# A nanobody against a TPM domain-containing protein

Target sequence: MKVTPENILTEQEKIMLQAGINTAESRTTGRIRVHIEKKAGRDPFERARAVFETYSLNNSTDKNCVLLYISTADRKFVVFADDGINGKVPEGFWKHVSDSVTGKLKEGQFSIGLTAAVNLTGSMLADFFPAISINEAAQ

Starting nanobody: QVQLVESGGGLVQAGGSLRLSCAASGSIGVIKVVGWYRQAPGKQRELVAAIFSSGNTLYADSVKGRFTLSRDNAKNTVYLQMNSLKPEDTAVYYCNVIARPKYWGQGTQVTVSS

Folding the sequences together gives this model.
Amino acid sequence: MKVTPENILTEQEKIMLQAGINTAESRTTGRIRVHIEKKAGRDPFERARAVFETYSLNNSTDKNCVLLYISTADRKFVVFADDGINGKVPEGFWKHVSDSVTGKLKEGQFSIGLTAAVNLTGSMLADFFPAISINEAAQ
Amino acid sequence: QVQLVESGGGLVQAGGSLRLSCAASGSIGVIKVVGWYRQAPGKQRELVAAIFSSGNTLYADSVKGRFTLSRDNAKNTVYLQMNSLKPEDTAVYYCNVIARPKYWGQGTQVTVSS
């Protein structure tokens, strides 16, 4: 069976992924969006940027939204993070995240890899952009 | 003001092990999200491992499976266990926050002889 945007995740895997996103977002003011499509075209990063803007993810106050972008035919995974995040994370952080996902994809374990990427992204967002202020958390 | 102090470096033969320590003085809040970096002569400083408040970890591909991060919150200390060391791991190792690291300590020298 050919891998398509519609079948790369089973129905149960989509449910688990959405639950993971909801959990991650409950601990941060940031947002995580997963976008899966067939082809990225010539430049997957520029396509991810365009998708990021189409979803209006660039309109957050803290510039703290993340797009996890997948093209199934190209077998590409791109993390596109807004400037508030990129000003906090070290160079190479997203490459490590991307390499983990693409490694799992090559092993036929895409759902596991994508869920791990959501969890790592969520942990980062909770640490840098917590839903509860430090003073309130100390109570 | 919290300072991060690296220790545990030394000279070791290839295949050997070292455990580096990153200890925070003062506030416990600063040690929540910590990365280990290294800088070999003539190279840029690179992140090799990070640990988050959740306990989740991230490793550079070059050290994955050989290096292990852990945290002891009671001692406000993060450890980097380095196993199966290679000459390519020779560098000064630094610990720092992973968001906008501005100031760097002296680091701890790790030298792996072939």
């Amino acid at each position: 069976m050919k891998v398509t945007p519609e079948n790369i995740l089973t129905e149960q895997e989509k449910i688990m992924l959405q639950a993971g996103i909801n959990t991650a977002e409950s601990r941060t003011t940031g947002r995580i969006r997963v976008h899966i499509e067939k082809k990225a075209g010539r430049d997957p990063f520029e396509r991810a940027r365009a998708v990021f803007e189409t979803y209006s993810l660039n309109n957050s106050t803290d510039k703290n939204c993340v797009l996890l972008y997948i093209s199934t035919a190209d077998r590409k995974f791109v993390v596109f993070a807004d400037d508030g995040i990129n000003g906090k994370v070290p160079e190479g952080f997203w490459k490590h995240v991307s390499d983990s996902v693409t490694g799992k994809l090559k092993e036929g374990q895409f759902s596991i890899g994508l869920t791990a990427a959501v969890n790592l992204t969520g942990s980062m967002l909770a640490d840098f952009f917590p839903a509860i202020s430090i003073n309130e958390a100390a109570q | 003001q919290v300072q991060l102090v690296e220790s545990g470096g030394g000279l070791v033969q290839a295949g050997g092990s070292l455990r580096l320590s990153c200890a925070a003085s003062g506030s416990i809040g600063v040690i929540k999200v910590v990365g280990w970096y290294r800088q070999a002569p003539g190279k840029q400083r690179e992140l090799v491992a990070a640990i988050f408040s959740s306990g989740n970890t991230l490793y550079a591909d070059s050290v994955k499976g050989r290096f292990t991060l852990s945290r002891d919150n009671a001692k406000n200390t993060v450890y980097l266990q380095m196993n199966s060391l290679k000459p390519e791991d020779t560098a000064v190792y630094y610990c720092n926050v992973i968001a906008r690291p501005k100031y760097w300590g002296q680091g701890t020298q790790v030298t792996v002889s072939s």

The target comes from a candidate phylum of bacteria. The site combines a loop, G87 to G92, with helical residues: hydrophobic F93, L120, M124 and F128, and polar H96, S100, N119, S123 and D127. Both chains are numbered sequentially, without an antibody numbering scheme.

All structures and outcomes here are computed from models of the interface, and none is measured. The starting nanobody cannot be placed reliably on the target, so its contacts are unknown.

## The CDR2 and CDR3 loops

Trial 1 makes F52→Y + Y59→W in the binder's CDR2, together with A99→S in CDR3. Against the starting design, the combination is predicted to destabilize the complex. The edits add a hydroxyl at two positions and a larger ring at the third, but the binder's placement remains uncertain and none can be singled out.

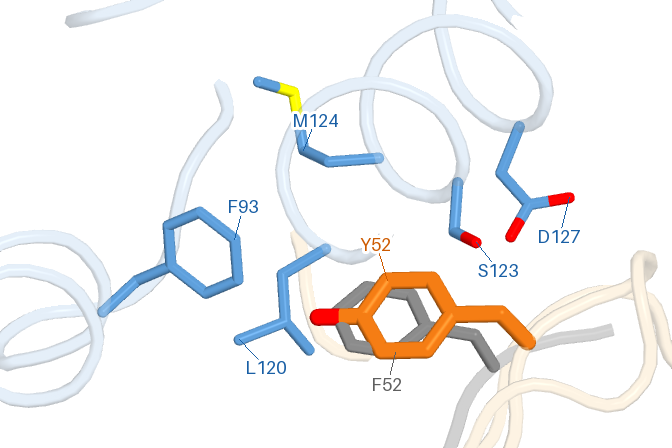
F52→Y near target F93, L120, S123, M124 and D127, with the old side chain gray, the new one orange and target residues blue. These views use one predicted model apiece and draw its polar contacts as dashes; some don't hold up in repeat predictions, and the text doesn't count them.

Trial 2, I98→R, replaces a branched hydrocarbon in CDR3 with a long, positively charged side chain. Predicted stability stays about the same, and the edit is not kept. Neither version has a dependable binding mode, so the tie says little about what this position would prefer in a settled interface.

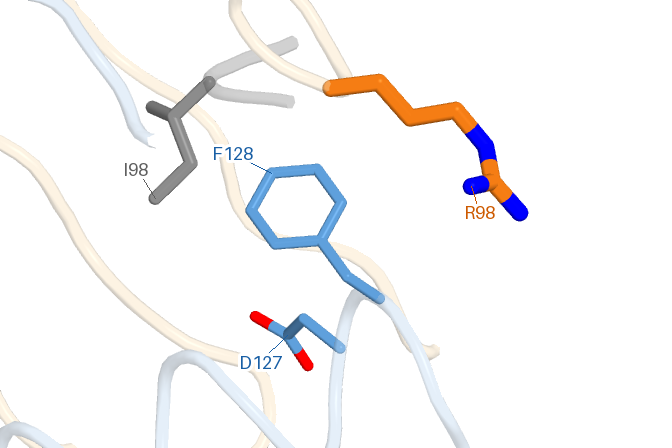
I98→R in superposed models, with target D127 and F128.

Trial 3 combines F52→H + N56→F + A99→E, making one CDR2 ring more polar, adding another ring nearby and putting an acid in CDR3. The set is predicted to destabilize the complex. The binder still finds no clear position, which leaves the cause open.

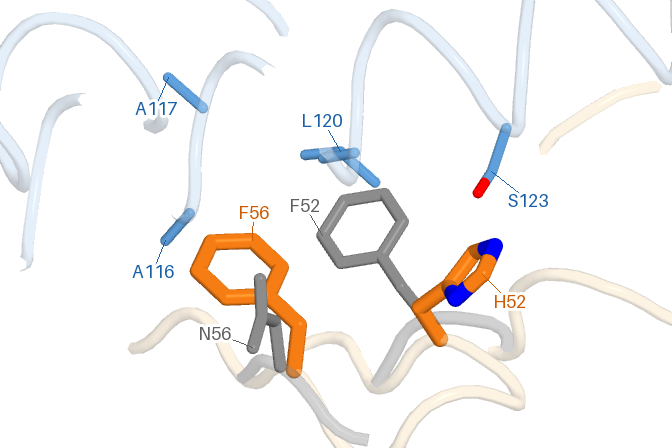
F52→H + N56→F in superposed models, with target A116, A117, L120 and S123.

In trial 4, S53→H puts an imidazole ring in place of a small CDR2 hydroxyl. Destabilization is predicted. The ring may be too bulky for this part of the loop, though there are no trustworthy contacts to confirm it.

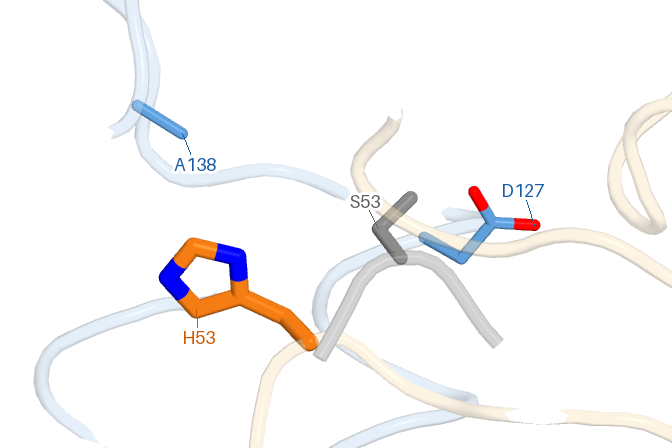
S53→H with target D127 and A138.

Trial 5, Y59→I, exchanges an aromatic residue at the end of CDR2 for a smaller aliphatic one. This edit is predicted to stabilize the complex, and the variant becomes the best design so far. The binder now has a defined position, with CDR2 against the target's helices and CDR3 beside its loop. I59 itself makes no lasting contact with the target, so the effect is probably indirect. Isoleucine favors extended backbone and might help to position its neighbor, L58.

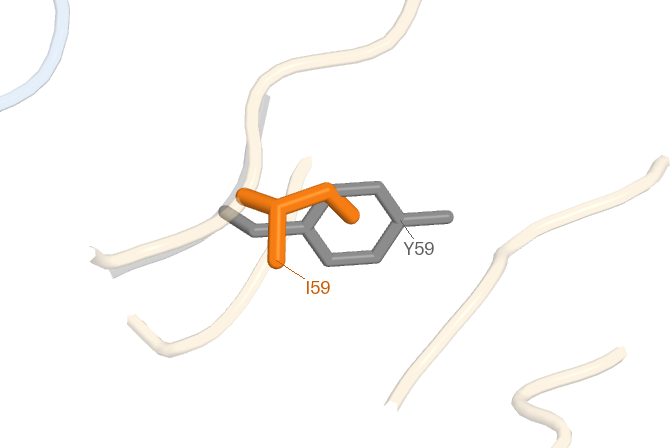
Y59→I, with no target residue near enough to be drawn.

## The helical face and the neighboring loop

Trial 6 makes N56→E + L58→T. Binder N56 hydrogen-bonds to target S123, while L58 rests against target F93, H96 and V97. The pair is predicted to leave stability essentially unchanged and is not carried forward. E56 touches S123 without the hydrogen bond, while T58 hydrogen-bonds to H96 and contacts both H96 and L120. The new polar interaction may offset the lost contacts, but the two edits cannot be separated.

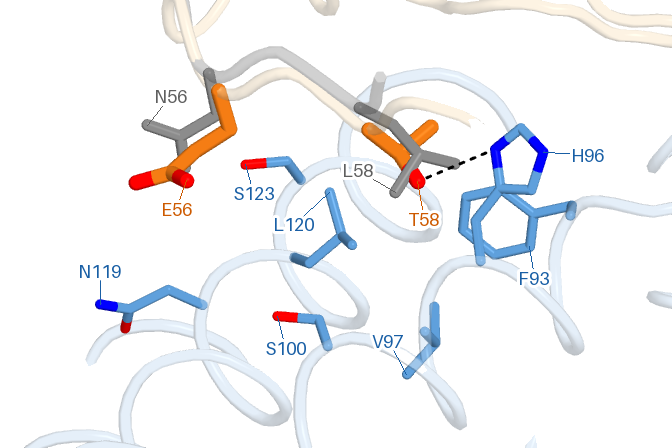
N56→E + L58→T with target F93, H96, V97, L120 and S123.

Trial 7 brings together F52→N + I98→R + R100→I. Binder F52 lies against target F93, L120, S123 and M124, and I98 against V89, P90 and F128. Binder R100 touches target G87 and hydrogen-bonds to its backbone, and also forms a main-chain hydrogen bond with K88. The prediction is strong destabilization, and the binder loses its defined position. Two hydrophobic contacts turn polar just as a hydrogen-bonding side chain disappears, and any of these changes could be responsible. I98→R, neutral on its own earlier, here alters a residue with established partners.

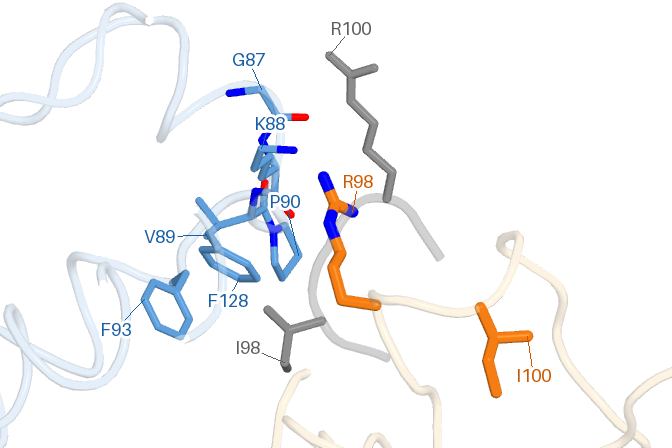
I98→R + R100→I superposed on the earlier complex, with target G87, K88, V89, P90 and F128.

Trial 8 is S54→H + I98→L + R100→M. Binder S54 hydrogen-bonds to target S123, and I98 and R100 have the contacts just described. These edits are predicted to destabilize the complex greatly, leaving no reliable arrangement to inspect. Leucine keeps the hydrophobicity of isoleucine but changes its shape, and methionine lacks arginine's hydrogen-bond donors. The latter loss is shared with trial 7, although neither trial isolates it.

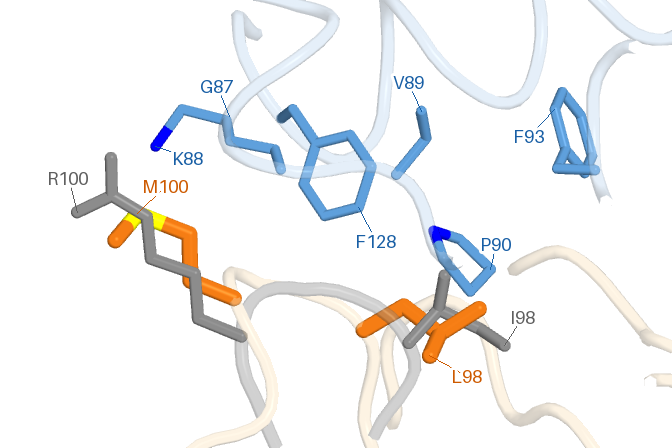
I98→L + R100→M with target G87, K88, V89, P90 and F128.

Trial 9, L58→I, moves a single methyl branch in the binder side chain that meets target F93, H96 and V97. It is predicted to destabilize the complex, and the binder's placement becomes uncertain. Since the two residues match in size and hydrophobicity, shape probably matters. Branching next to the backbone is not a complete explanation, because the similarly branched threonine was tolerated alongside N56→E.

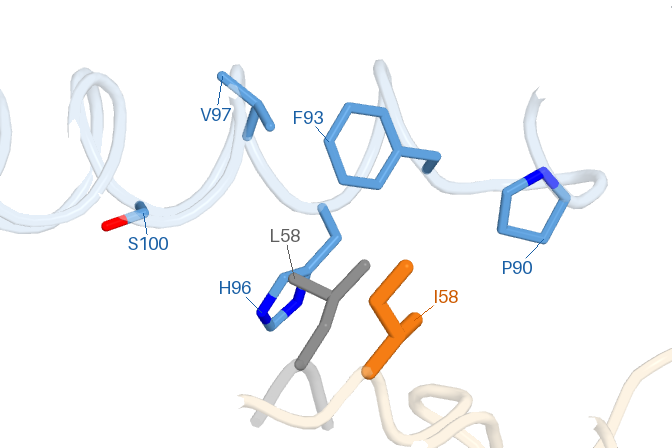
L58→I with target F93, H96 and V97.

Trial 10 changes the same leucine, still against target F93, H96 and V97, through L58→R. A large destabilization is predicted, again with no dependable binding mode. A long, charged side chain is probably hard to accommodate on this largely nonpolar patch, where it would have to shed water without a clear acidic partner.

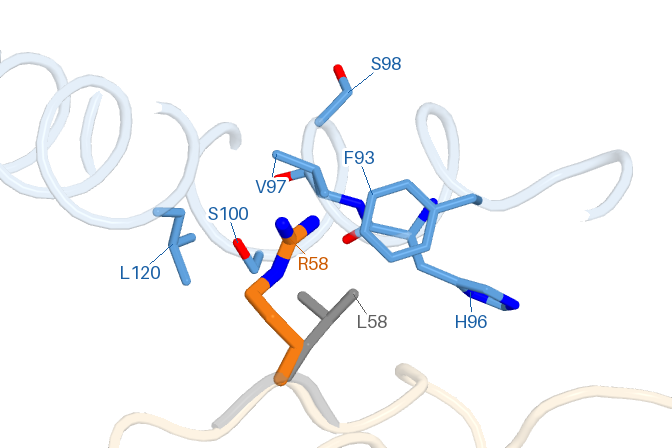
L58→R superposed on the earlier complex, with target F93, H96, V97 and L120.

## CDR3 and the backbone from G87 to V89

Trial 11 changes three consecutive binder residues, R100→D + P101→R + K102→R. Of these, only R100 has persistent target contacts, with G87 and K88. The combination is predicted to stabilize the complex greatly and becomes the best design so far.

D100 and R101 stay largely clear of the target, but R102 hydrogen-bonds to the backbone of G87, K88 and V89. Arginine's guanidinium group can donate to several carbonyl oxygens at once, which plausibly suits this loop. Elsewhere, binder K32 gains contact with target F128, and framework Y37 meets target E91 and hydrogen-bonds to its backbone. Binder L58 loses target V97, and binder A99 loses F128. The interface has shifted, and the gain belongs to the three edits together.

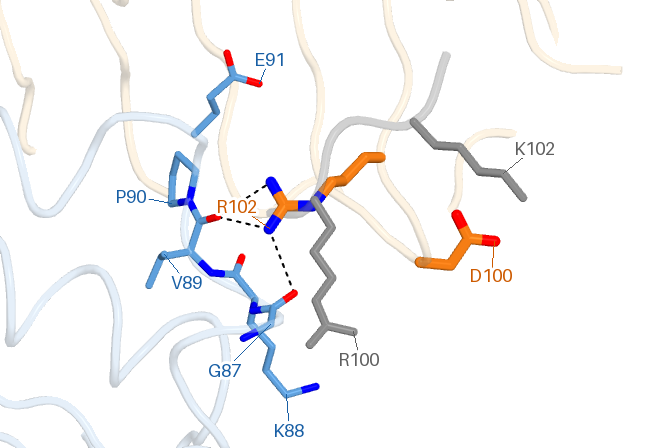
R100→D + K102→R in superposed models, with the target loop from G87 to E91.

Trial 12, R102→E, reverses the charge of the binder residue bonded to the backbone of target G87, K88 and V89. The edit is predicted to destabilize the complex severely, and the binder can no longer be placed with confidence. Glutamate cannot donate hydrogen bonds to carbonyls and may also be repelled by target E91. This single edit supports an important role for R102, without showing how much of the previous gain it supplied.

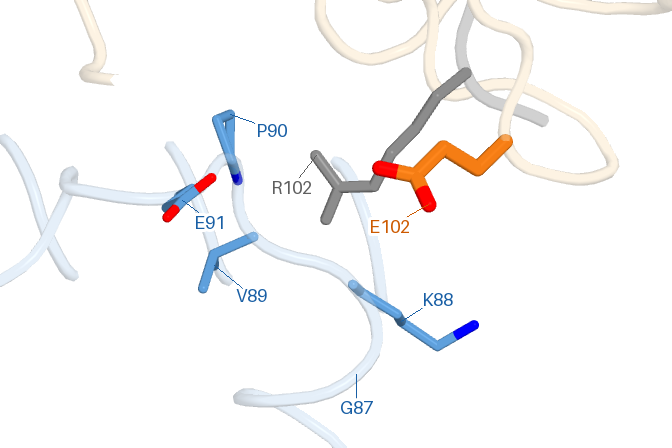
R102→E with target G87, K88, V89, P90 and E91.

## CDR2 around F93 and S123

Trial 13, L58→V, shortens the binder side chain that now touches target F93 and H96. Strong destabilization is predicted. V58 keeps both partners and adds target L120, binder N56 settles against target S123, and binder K32 gains a hydrogen bond to the backbone of target D127. However, the backbone of binder S53 loses its hydrogen bond to D127. The shorter side chain may pull CDR2 into a poorer fit, but the contacts do not account for the size of the effect.

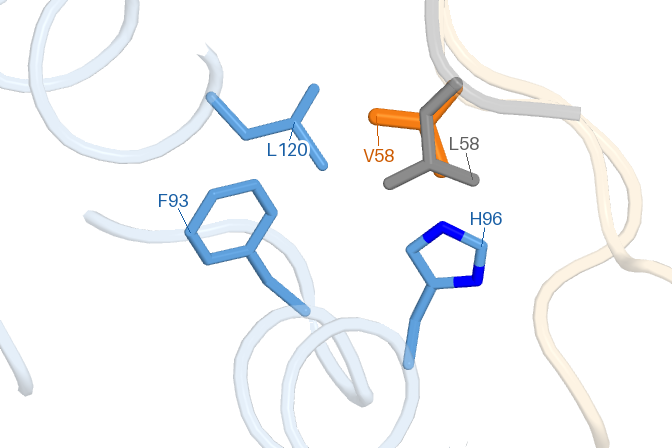
L58→V with target F93, H96 and L120.

Trial 14 pairs F52→K + N56→I. Binder F52 sits against target F93, S123 and M124, and N56 hydrogen-bonds to S123. The pair is predicted to destabilize the complex greatly, and the binder's position becomes unclear. Lysine brings a charge to a hydrophobic patch, while isoleucine offers no side-chain hydrogen bond to the serine. Either mismatch could contribute.

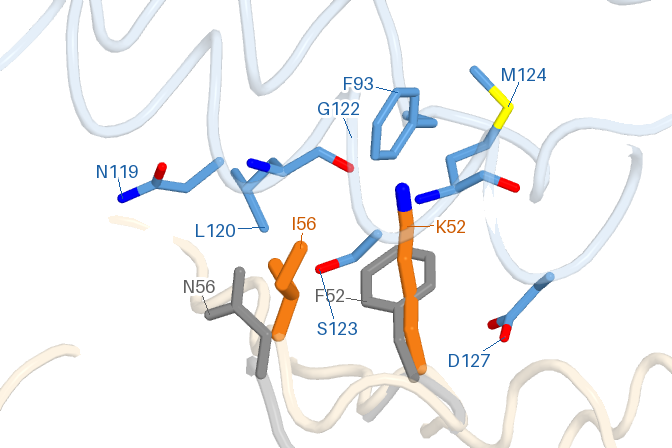
F52→K + N56→I superposed on the earlier complex, with target F93, L120, S123 and M124.

Trial 15 makes V30→S + N56→D + L58→G. Binder V30, in CDR1, has no regular target partner, N56 bonds to target S123, and L58 meets F93 and H96. Together the edits are predicted to destabilize the complex. S30 remains away from the target, D56 lies against S123 and keeps the hydrogen bond, and binder F52 gains target L120. G58 only grazes H96 and L120. Losing leucine's contact with F93 is a plausible cause, but the milder outcome than with valine alone shows that size at position 58 is no simple guide.

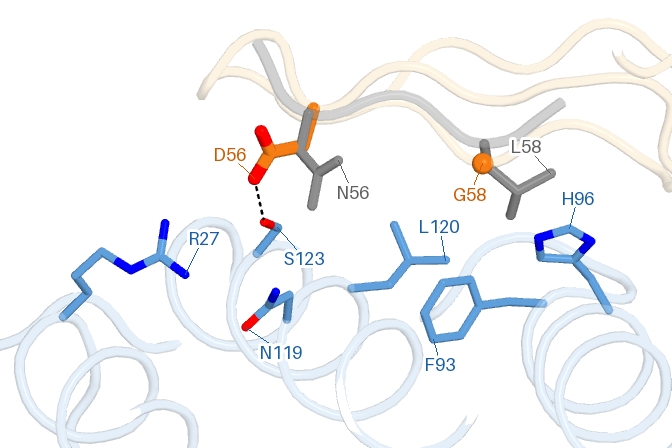
N56→D + L58→G with target F93, H96, L120 and S123.

## The CDR1 loop

Trial 16 is G29→H + V34→T, at two binder positions without sustained target contact. The pair is predicted to stabilize the complex and is kept. Neither new residue engages the target consistently, so direct contacts do not explain the gain. One possibility is that the edits influence the shape of CDR1, where the intervening K32 and V33 do touch the target.

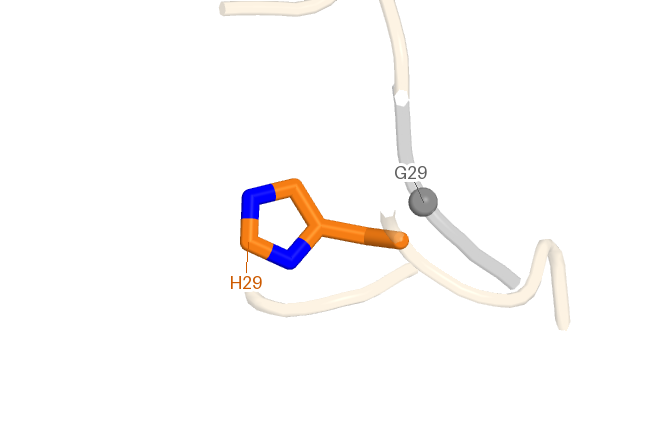
G29→H, with no target residue within drawing range.

## What the target asks of a binder

The best design overall carries G29→H + V34→T + Y59→I + R100→D + P101→R + K102→R. It has a confidently modelled interface and is predicted to form a far more stable complex than the starting nanobody.

Final sequence: QVQLVESGGGLVQAGGSLRLSCAASGSIHVIKVTGWYRQAPGKQRELVAAIFSSGNTLIADSVKGRFTLSRDNAKNTVYLQMNSLKPEDTAVYYCNVIADRRYWGQGTQVTVSS

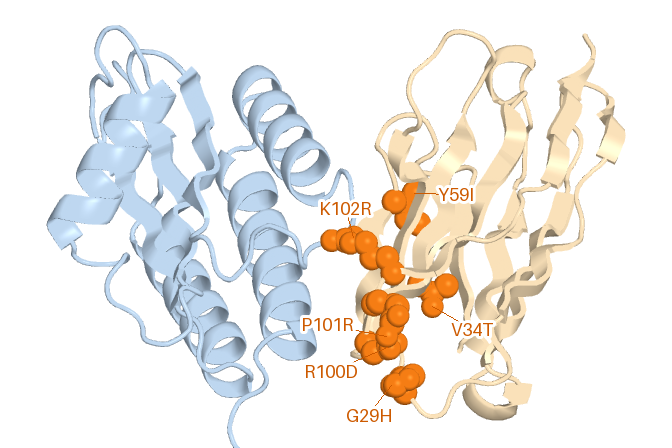
The whole final complex, with the target pale blue, the binder pale orange and side chains that differ from the start as orange spheres.

The predictions favor a hydrophobic core with polar contacts around it. Binder F52 supplies an aromatic ring against target F93, S123 and M124, and L58 covers F93 and H96. Aliphatic V33 and I98 both meet target P90 and F128, while K32 lies along D127 and F128. Of these, only position 58 is changed alone in a defined interface, and there leucine is preferred to isoleucine, valine and arginine.

On the polar side, the models favor arginine at binder position 102, donating hydrogen bonds to the target backbone from G87 to V89. Small hydrogen-bonding residues suit the helical edge, with binder S53 bonded to target D127 and N56 to S123. The framework also takes part, as Y37 hydrogen-bonds to the backbone of target E91 and R45 forms a salt bridge with its side chain.

The predictions argue against an acid at binder position 102 and against a long, charged residue at 58. Less directly, they discourage polar or charged replacements for F52 and I98. They also favor attention to residues outside the contact surface, since isoleucine at 59, and histidine at 29 together with threonine at 34, improve predicted stability without lasting contact with the target.